The target was NodI from Bacillota.

Target sequence: MPMIKVDHLERDFVQQNIHWWKRTSTIVHAVRDLSFAVQPGEIFGLLGQNGAGKTTTIKTLTTLLLPTAGTAQVNGLDVARDYKAIRQHINFIFGGELGLYRRLSARDNLLYFGSLYRLPLPTLAKRADELLALVGLDNEAERLVETFSKGMIQKLQIARGLINDPSVLFMDEPTIGLDAMSVQNLHKIILQAKQKGTTIVLTTHYLHEAEVLCDHLVVIDQGQKVAGGTVAEVIDAGQKQVPDTAITSLEDAYIALIEGGGTHDPRHLGNH

Starting binder, a 76-residue minibinder: DLEEELEKLAKLYLKLRISYEKYVKKNGGKSNEEVEEFLEKFEDFLWYFHFEHAFADDDDEEEFEEVFDEFLEEFF

This is the structural model for those sequences.
Amino acid sequence: MPMIKVDHLERDFVQQNIHWWKRTSTIVHAVRDLSFAVQPGEIFGLLGQNGAGKTTTIKTLTTLLLPTAGTAQVNGLDVARDYKAIRQHINFIFGGELGLYRRLSARDNLLYFGSLYRLPLPTLAKRADELLALVGLDNEAERLVETFSKGMIQKLQIARGLINDPSVLFMDEPTIGLDAMSVQNLHKIILQAKQKGTTIVLTTHYLHEAEVLCDHLVVIDQGQKVAGGTVAEVIDAGQKQVPDTAITSLEDAYIALIEGGGTHDPRHLGNH
Amino acid sequence: DLEEELEKLAKLYLKLRISYEKYVKKNGGKSNEEVEEFLEKFEDFLWYFHFEHAFADDDDEEEFEEVFDEFLEEFF
């Protein structure tokens, strides 16, 4: 049974335009008949250009948006019907300070976010202390996040993302802005989470990162799946686009697939 | 500033949660259904708006403000 199952997913937005004295409405098809699956305990990549439908897809899977049509399931639960149960099993890791409150201590950030998962406070306090130690912030627990370096903030982001012991961990550009040492530490933690059975869904602009980390991935363009499978299968799909030139990297395959994929760009239609 | 308001709500929520857990402990572990329902709604709101705000690239500022204002009317 897949951890995530997306079947013919559609998500539309109504975009209102005011031109001269006339208000008009257009429909933006941000996700257009998207299907894929994510297996338990894998690292799954969701790749595409900005405006291709990645964020809309992630928001649907994490119960922040409802599908317009089709279905999406997380842990066997329907995103529209079972959103409260899904939220208990998921968490996020964002780049930068997103998802942390600067005027709370590291411990209070973890207590606050853990409380949103309805964990008993004694259990949560113990979990927070364990996670602070795990990421090397145990001596900094009472410091306000506003005093943290970028590296300390990323460590706390990791701790926050693990506070509810999620079955699915969503990562949006998790290594952007990090130095090489911090990237290596984050990759180690991602692999450790996978080894413990956590399913990971990530986006990245660094195609080498996706090539190294992802078990399976999907390439999305203009709201549609262009290719999917293992890294090797996506490279092969790119190779079929340019049969006379050897394609051996995910980056080259991605370029071949996107340049052959069409000209429609949802960003020009108010992509969100 | 919306991020500032969410931070203030987070501090308030945490204080409320700590106080309520002490209340339950003093009452032999017995919960209060009205407080539990309020906390559930508050937790749902905080979860939703925190993570929706974190996806700033897809933020429809007008729609977000409308939903936030409707929430504030429900609580105040």

Every structure described here, and every gain, loss or tie in binding, was computed rather than measured.

## Candidate 1

The starting binder was the first parent, and it received R17Y/L39I/D44I/D58F. In its first helix, R17 lay against the target's S115 and L121 and hydrogen-bonded to the backbone of S115 and L119. In its second, L39 grazed target R118 and D44 formed a salt bridge with target K84. D58, in a loop, had no lasting contact.

Owing to these edits, the predicted complex weakened sharply. Y17 still hydrogen-bonded to the target's backbone and I39 settled against R118, but I44 and F58 found no partner. Replacing a charge pair with an unpartnered hydrophobic side chain was a plausible cost, though the edits could not be judged separately.

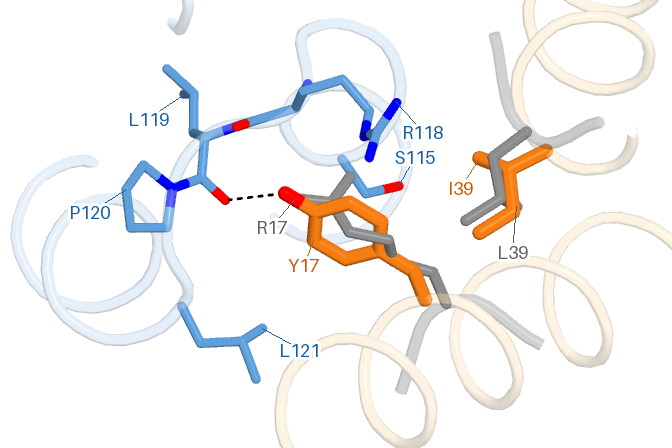
R17Y and L39I near target S115, R118, L119 and L121, with old side chains in gray, new ones in orange and target residues in blue. These views use one predicted model apiece and draw its polar contacts as dashes; only those that persist from model to model count as bonds in the text.

## Candidate 2

L6M/R17S/D44H/E52I again replaced R17 and D44. It also changed L6, which rested on target Y101, and E52, which paired with target K59.

This variant's predicted engagement with the target faded greatly. M6 kept Y101, but S17 and I52 lost touch with the target, and H44 only brushed its Q88. Serine was probably too short to span the gap that arginine had crossed, and the salt bridges to K84 and K59 were gone too.

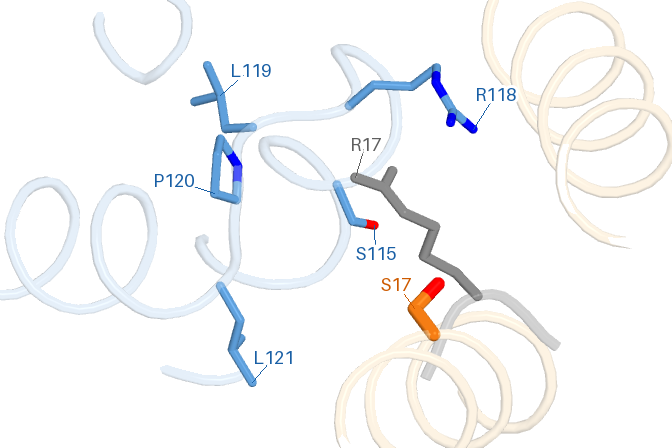
R17S beside target S115, R118, L119 and L121.

## Candidate 3

In E7V/K11R/Y13W/F55W, the original E7 touched target Y101 and R103 and hydrogen-bonded to the backbone of R102 and R103. K11 lay along target R103 and L104, and Y13 against Y112, S115 and L116. F55 occupied a largely hydrophobic pocket lined by target T55, I58, K59, L64, F92 and F94.

With these edits, the binder was predicted to hold the target about as firmly as the parent did. V7 lost the backbone bonds, R11 made only faint contact, and W13 hydrogen-bonded to target S115. W55 gave up L64 and reached D172. The pocket seemed to accept a larger ring without obvious reward.

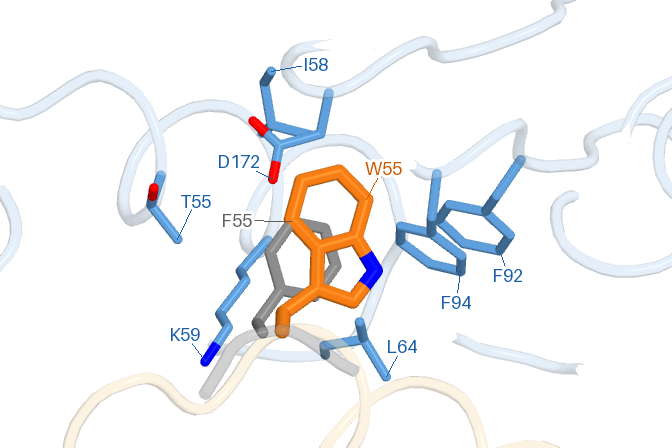
F55W among target I58, K59, L64, F92, F94 and D172.

## Candidate 4

The edits were E3I/L14K/E36D/D59N. L14 sat against target D108 and L111, and E36 formed a salt bridge with target R118. E3 skimmed target Y101, and D59 had no stable partner.

In this binder, the combination reduced predicted binding. K14 paired with target D108 but left L111, while the shorter D36 no longer reached R118. I3 and N59 added little. The new salt bridge apparently did not repay the lost hydrophobic contact and the broken charge pair.

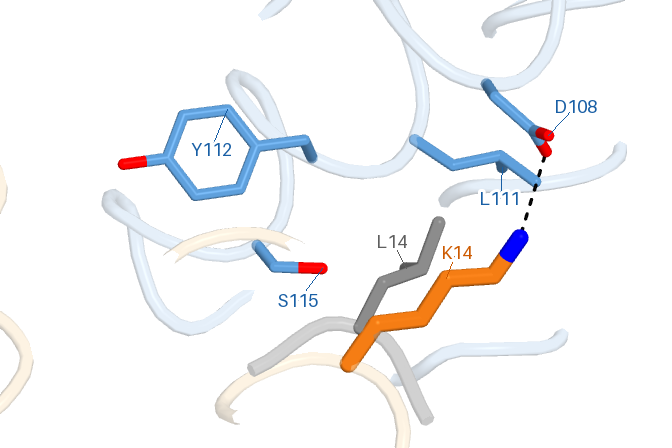
L14K near target D108, L111 and Y112.

## Candidate 5

E7R/E52D reversed the charge of E7, which bonded to the backbone of target R102 and R103, and shortened E52, the partner of target K59.

The modelled interaction kept roughly the strength of the parent's. R7 lay along target R103 and L104, and D52 preserved the salt bridge. The binder's D1 and E3 formed new salt bridges with target R103 and R102, respectively, which may have offset the loss of E7.

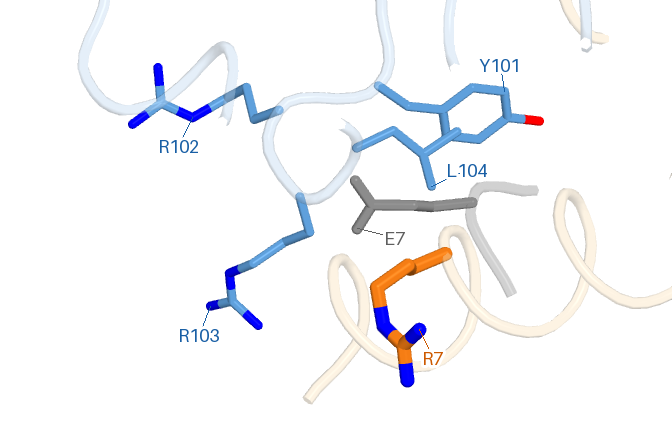
E7R beside target Y101, R102, R103 and L104.

## Candidate 6

E4M/Y48F replaced E4, which formed a salt bridge with target R103, and removed the hydroxyl from Y48, which leaned on target L64.

Against the target, the variant was predicted to perform on par with the parent. M4 hardly met R103, while F48 stayed on L64. The ring at position 48 seemed sufficient, and the salt bridge near the binder's N-terminus seemed dispensable.

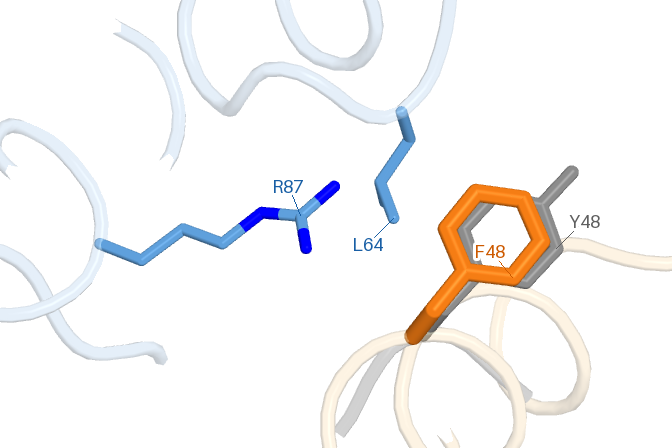
Y48F near target L64 and R87.

## Candidate 7

L6T/E7P/Y13H/E43R changed L6 and E7, both against target Y101, and Y13, against target Y112, S115 and L116. The original E43 touched target L116 and paired with R118.

Owing to these edits, the predicted complex changed little in strength. T6 and P7 both kept Y101, and H13 hydrogen-bonded to S115. R43 kept L116 but brought a positive charge close to R118. Proline's effect on a helix may have been mild this near the chain's start, and a new salt bridge from binder D58 to target K59 may have offset some losses.

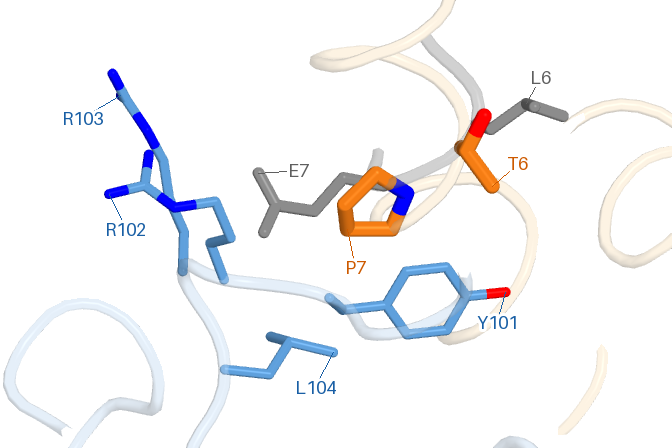
E7P and L6T beside target Y101, R102, R103 and L104.

## Candidate 8

D58N/D59N neutralized two aspartates in a binder loop, neither of which had a lasting contact with the target.

The variant's predicted engagement remained steady. N59 hydrogen-bonded to target K59, and N58 just grazed it. A polar contact at this edge, presumably in competition with water, appeared to be worth little.

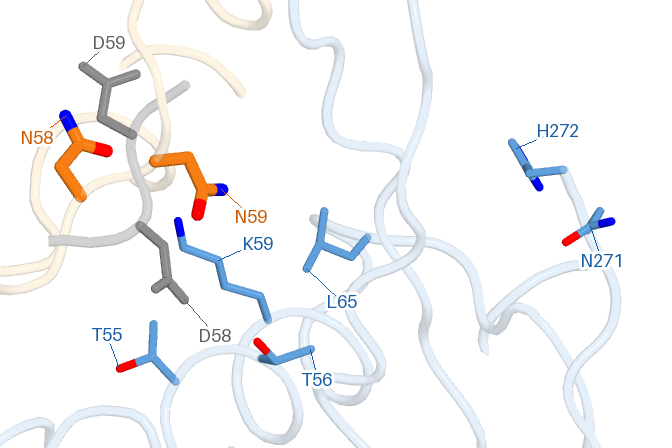
D58N and D59N near target T55, T56, K59 and L65.

## Candidate 9

R17F/F55M replaced R17, with its backbone hydrogen bonds to target S115 and L119, and F55, which sat in the pocket around target I58, F92 and F94.

With R17F/F55M, the binder was predicted to hold the target more firmly, and this candidate became the parent. F17 lost the hydrogen bonds but lay against target S115, L121 and L124. M55 kept I58, K59, F92 and F94. Phenylalanine may have suited the leucine-rich patch, or flexible methionine may have fitted the pocket more easily. Neither was tested alone, and the similar Y17 had appeared in a much poorer candidate, so a ring at position 17 was no guarantee.

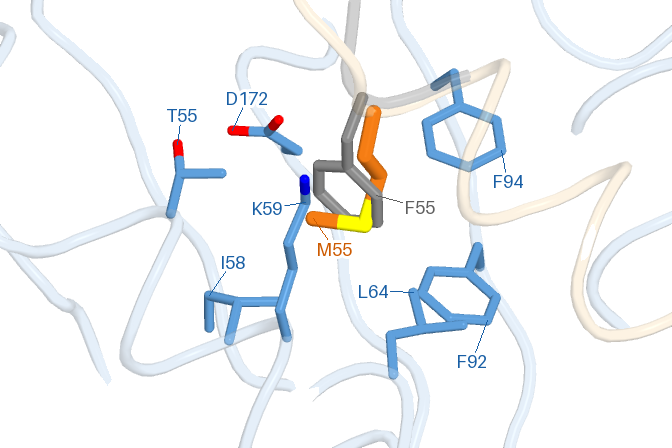
F55M among target I58, K59, L64, F92, F94 and D172.

## Candidate 10

Y48V/A54P altered two residues of the second helix: Y48, on target L64, and A54, on target F94.

In this binder, the pair lowered predicted binding. P54 touched target F94 and L98, but V48 scarcely reached L64. The binder's W47 also lost target L64 and F92, and E52 lost its salt bridge. Valine and especially proline are poor helix formers, so they may have disturbed their neighbours' positions.

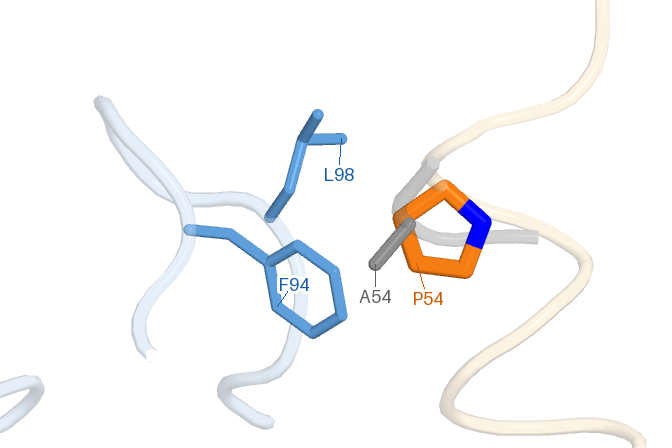
A54P beside target F94 and L98.

## Candidate 11

Y13N/L46Y edited two residues that shared a surface, as both Y13 and L46 contacted target Y112 and L116.

The modelled interaction lost a great deal of strength against the parent. N13 made only slight contact, and Y46 traded target Y112 for F113. Binder W47 again slipped off target L64 and F92. Since position 13 had tolerated other side chains, the likelier cause was a tyrosine too bulky for leucine's place, although no variant isolated it.

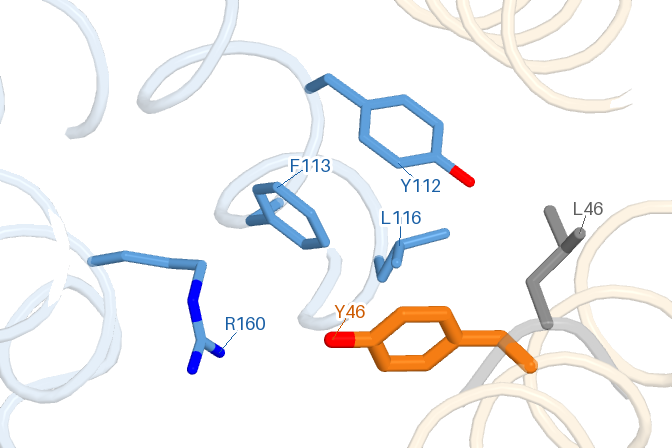
L46Y among target Y112, F113, L116 and R160.

## Candidate 12

H50D/F51N changed H50, which touched target G99, Y101 and F113 and hydrogen-bonded to Y101, and F51, which rested on target L64, F92 and F94.

Against the target, the variant was predicted to perform about as well as the parent. D50 hydrogen-bonded to both Y101 and Y112. N51 kept the old ring's neighbours and added a hydrogen bond to target R160. These polar bonds may have compensated for the smaller hydrophobic surface.

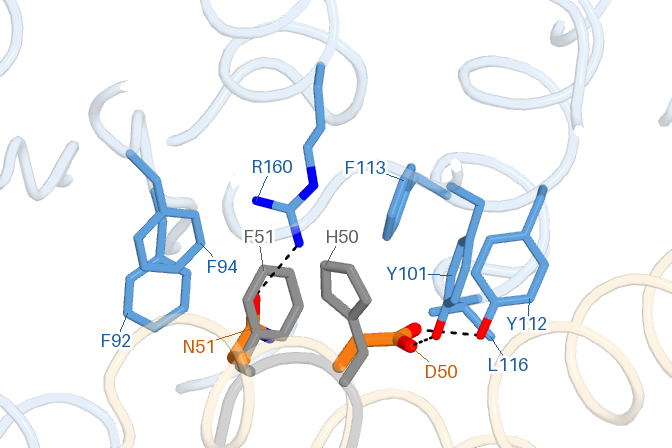
H50D and F51N among target F92, F94, Y101, Y112, F113 and R160.

## Candidate 13

The edits were Y13G/E43R/H50N/A54F. Y13 lay on target Y112, S115 and L116, and E43 touched L116 and paired with R118. H50 hydrogen-bonded to target Y101, while A54 touched only F94.

Owing to these edits, the predicted complex strengthened, and this candidate became the parent. F54 extended across target F94, G99, Y101 and F113, and N50 hydrogen-bonded to both Y101 and Y112. R43 bonded to the backbone of target S115, while G13 made no lasting contact. E43R and a small polar residue at position 50 had each appeared in neutral candidates, which made filling the aromatic cleft with F54 an attractive but unproven explanation. The tolerance of glycine at position 13 also strengthened the suspicion against L46Y.

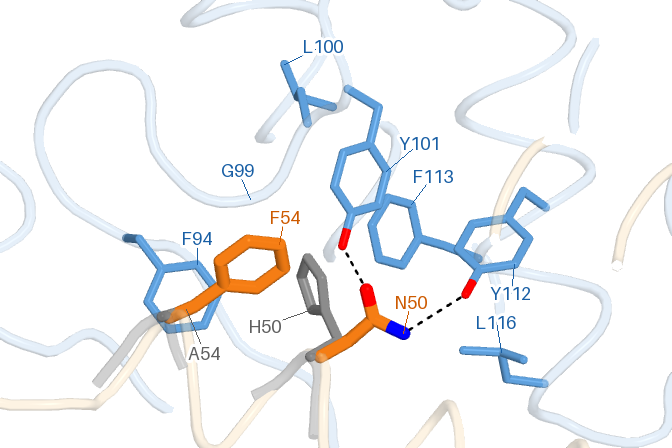
H50N and A54F among target F94, G99, Y101, Y112 and F113.

## Candidate 14

In E7Q/L14V/E40D/N50S, the parent's E7 bonded to the backbone of target R102 and R103, and L14 contacted target D108, L111 and Y112. E40 paired with target R118, and N50 bonded to target Y101 and Y112 while touching F113.

The variant's predicted engagement with the target faded. Q7 kept the glutamate's contacts, and D40 paired with both K84 and R118. However, V14 retained only Y112, and S50 kept its hydrogen bonds but lost its close fit against Y101 and F113. These smaller side chains probably left gaps that an extra salt bridge could not offset.

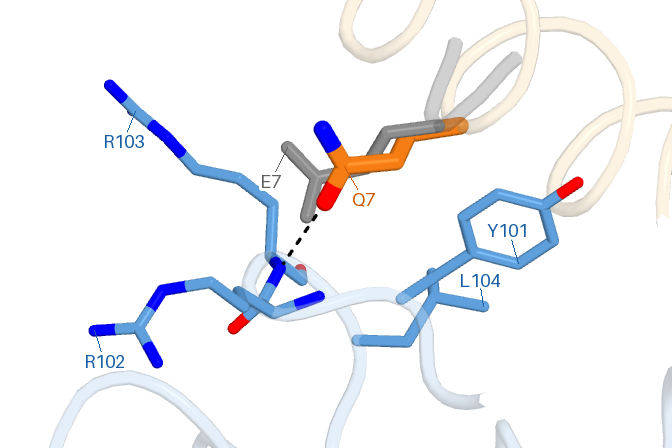
E7Q beside target Y101, R102, R103 and L104.

## The resulting design

The best design was candidate 13, which carried Y13G/R17F/E43R/H50N/A54F/F55M. It was predicted to bind far better than the starting binder, with a confidently modelled interface.

Final sequence: DLEEELEKLAKLGLKLFISYEKYVKKNGGKSNEEVEEFLEKFRDFLWYFNFEHFMADDDDEEEFEEVFDEFLEEFF

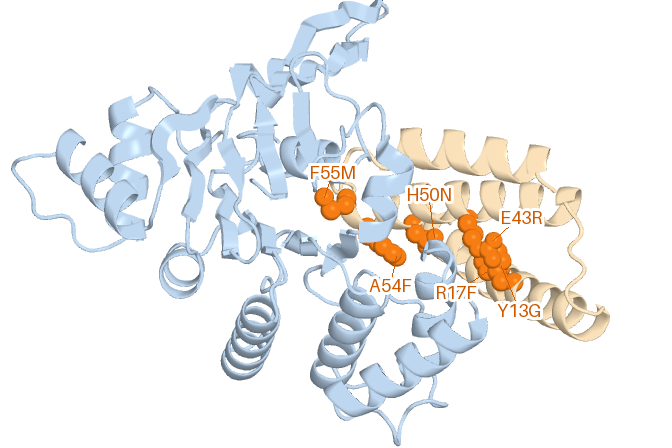
The final complex, with the target in pale blue, the binder in pale orange and side chains that differ from the start as orange spheres.

## What the predictions favored

Because edits came in groups, these preferences were inferences. The binder's second helix carried the core of the interface. The predictions favored leucine at 46 against target Y112 and L116, and an aromatic ring at 48 on target L64. W47, never edited, spanned target L64, F92 and Y117. Position 50 suited a polar side chain that could both hydrogen-bond to the target's tyrosines and fit against F113. The best design placed phenylalanine at 54 in the aromatic cleft and methionine at 55 in the adjoining pocket, while position 51 accepted phenylalanine or, alongside D50, asparagine.

On the first helix, the predictions favored leucine at 14 against target L111 and phenylalanine at 17 beside S115. Positions 4, 7 and 13 and the loop at 58 and 59 were more permissive. Acidic residues at 44 and 52, facing target K84 and K59, appeared worth keeping.

The changes to avoid were those found only in candidates with weaker predicted binding, chiefly loss of the acid at 44 or 52, tyrosine or serine at 17, lysine or valine at 14, tyrosine at 46, valine at 48, serine at 50 and proline at 54. Overall, the predictions favored a well-filled hydrophobic and aromatic surface over additional charge pairs at its edge.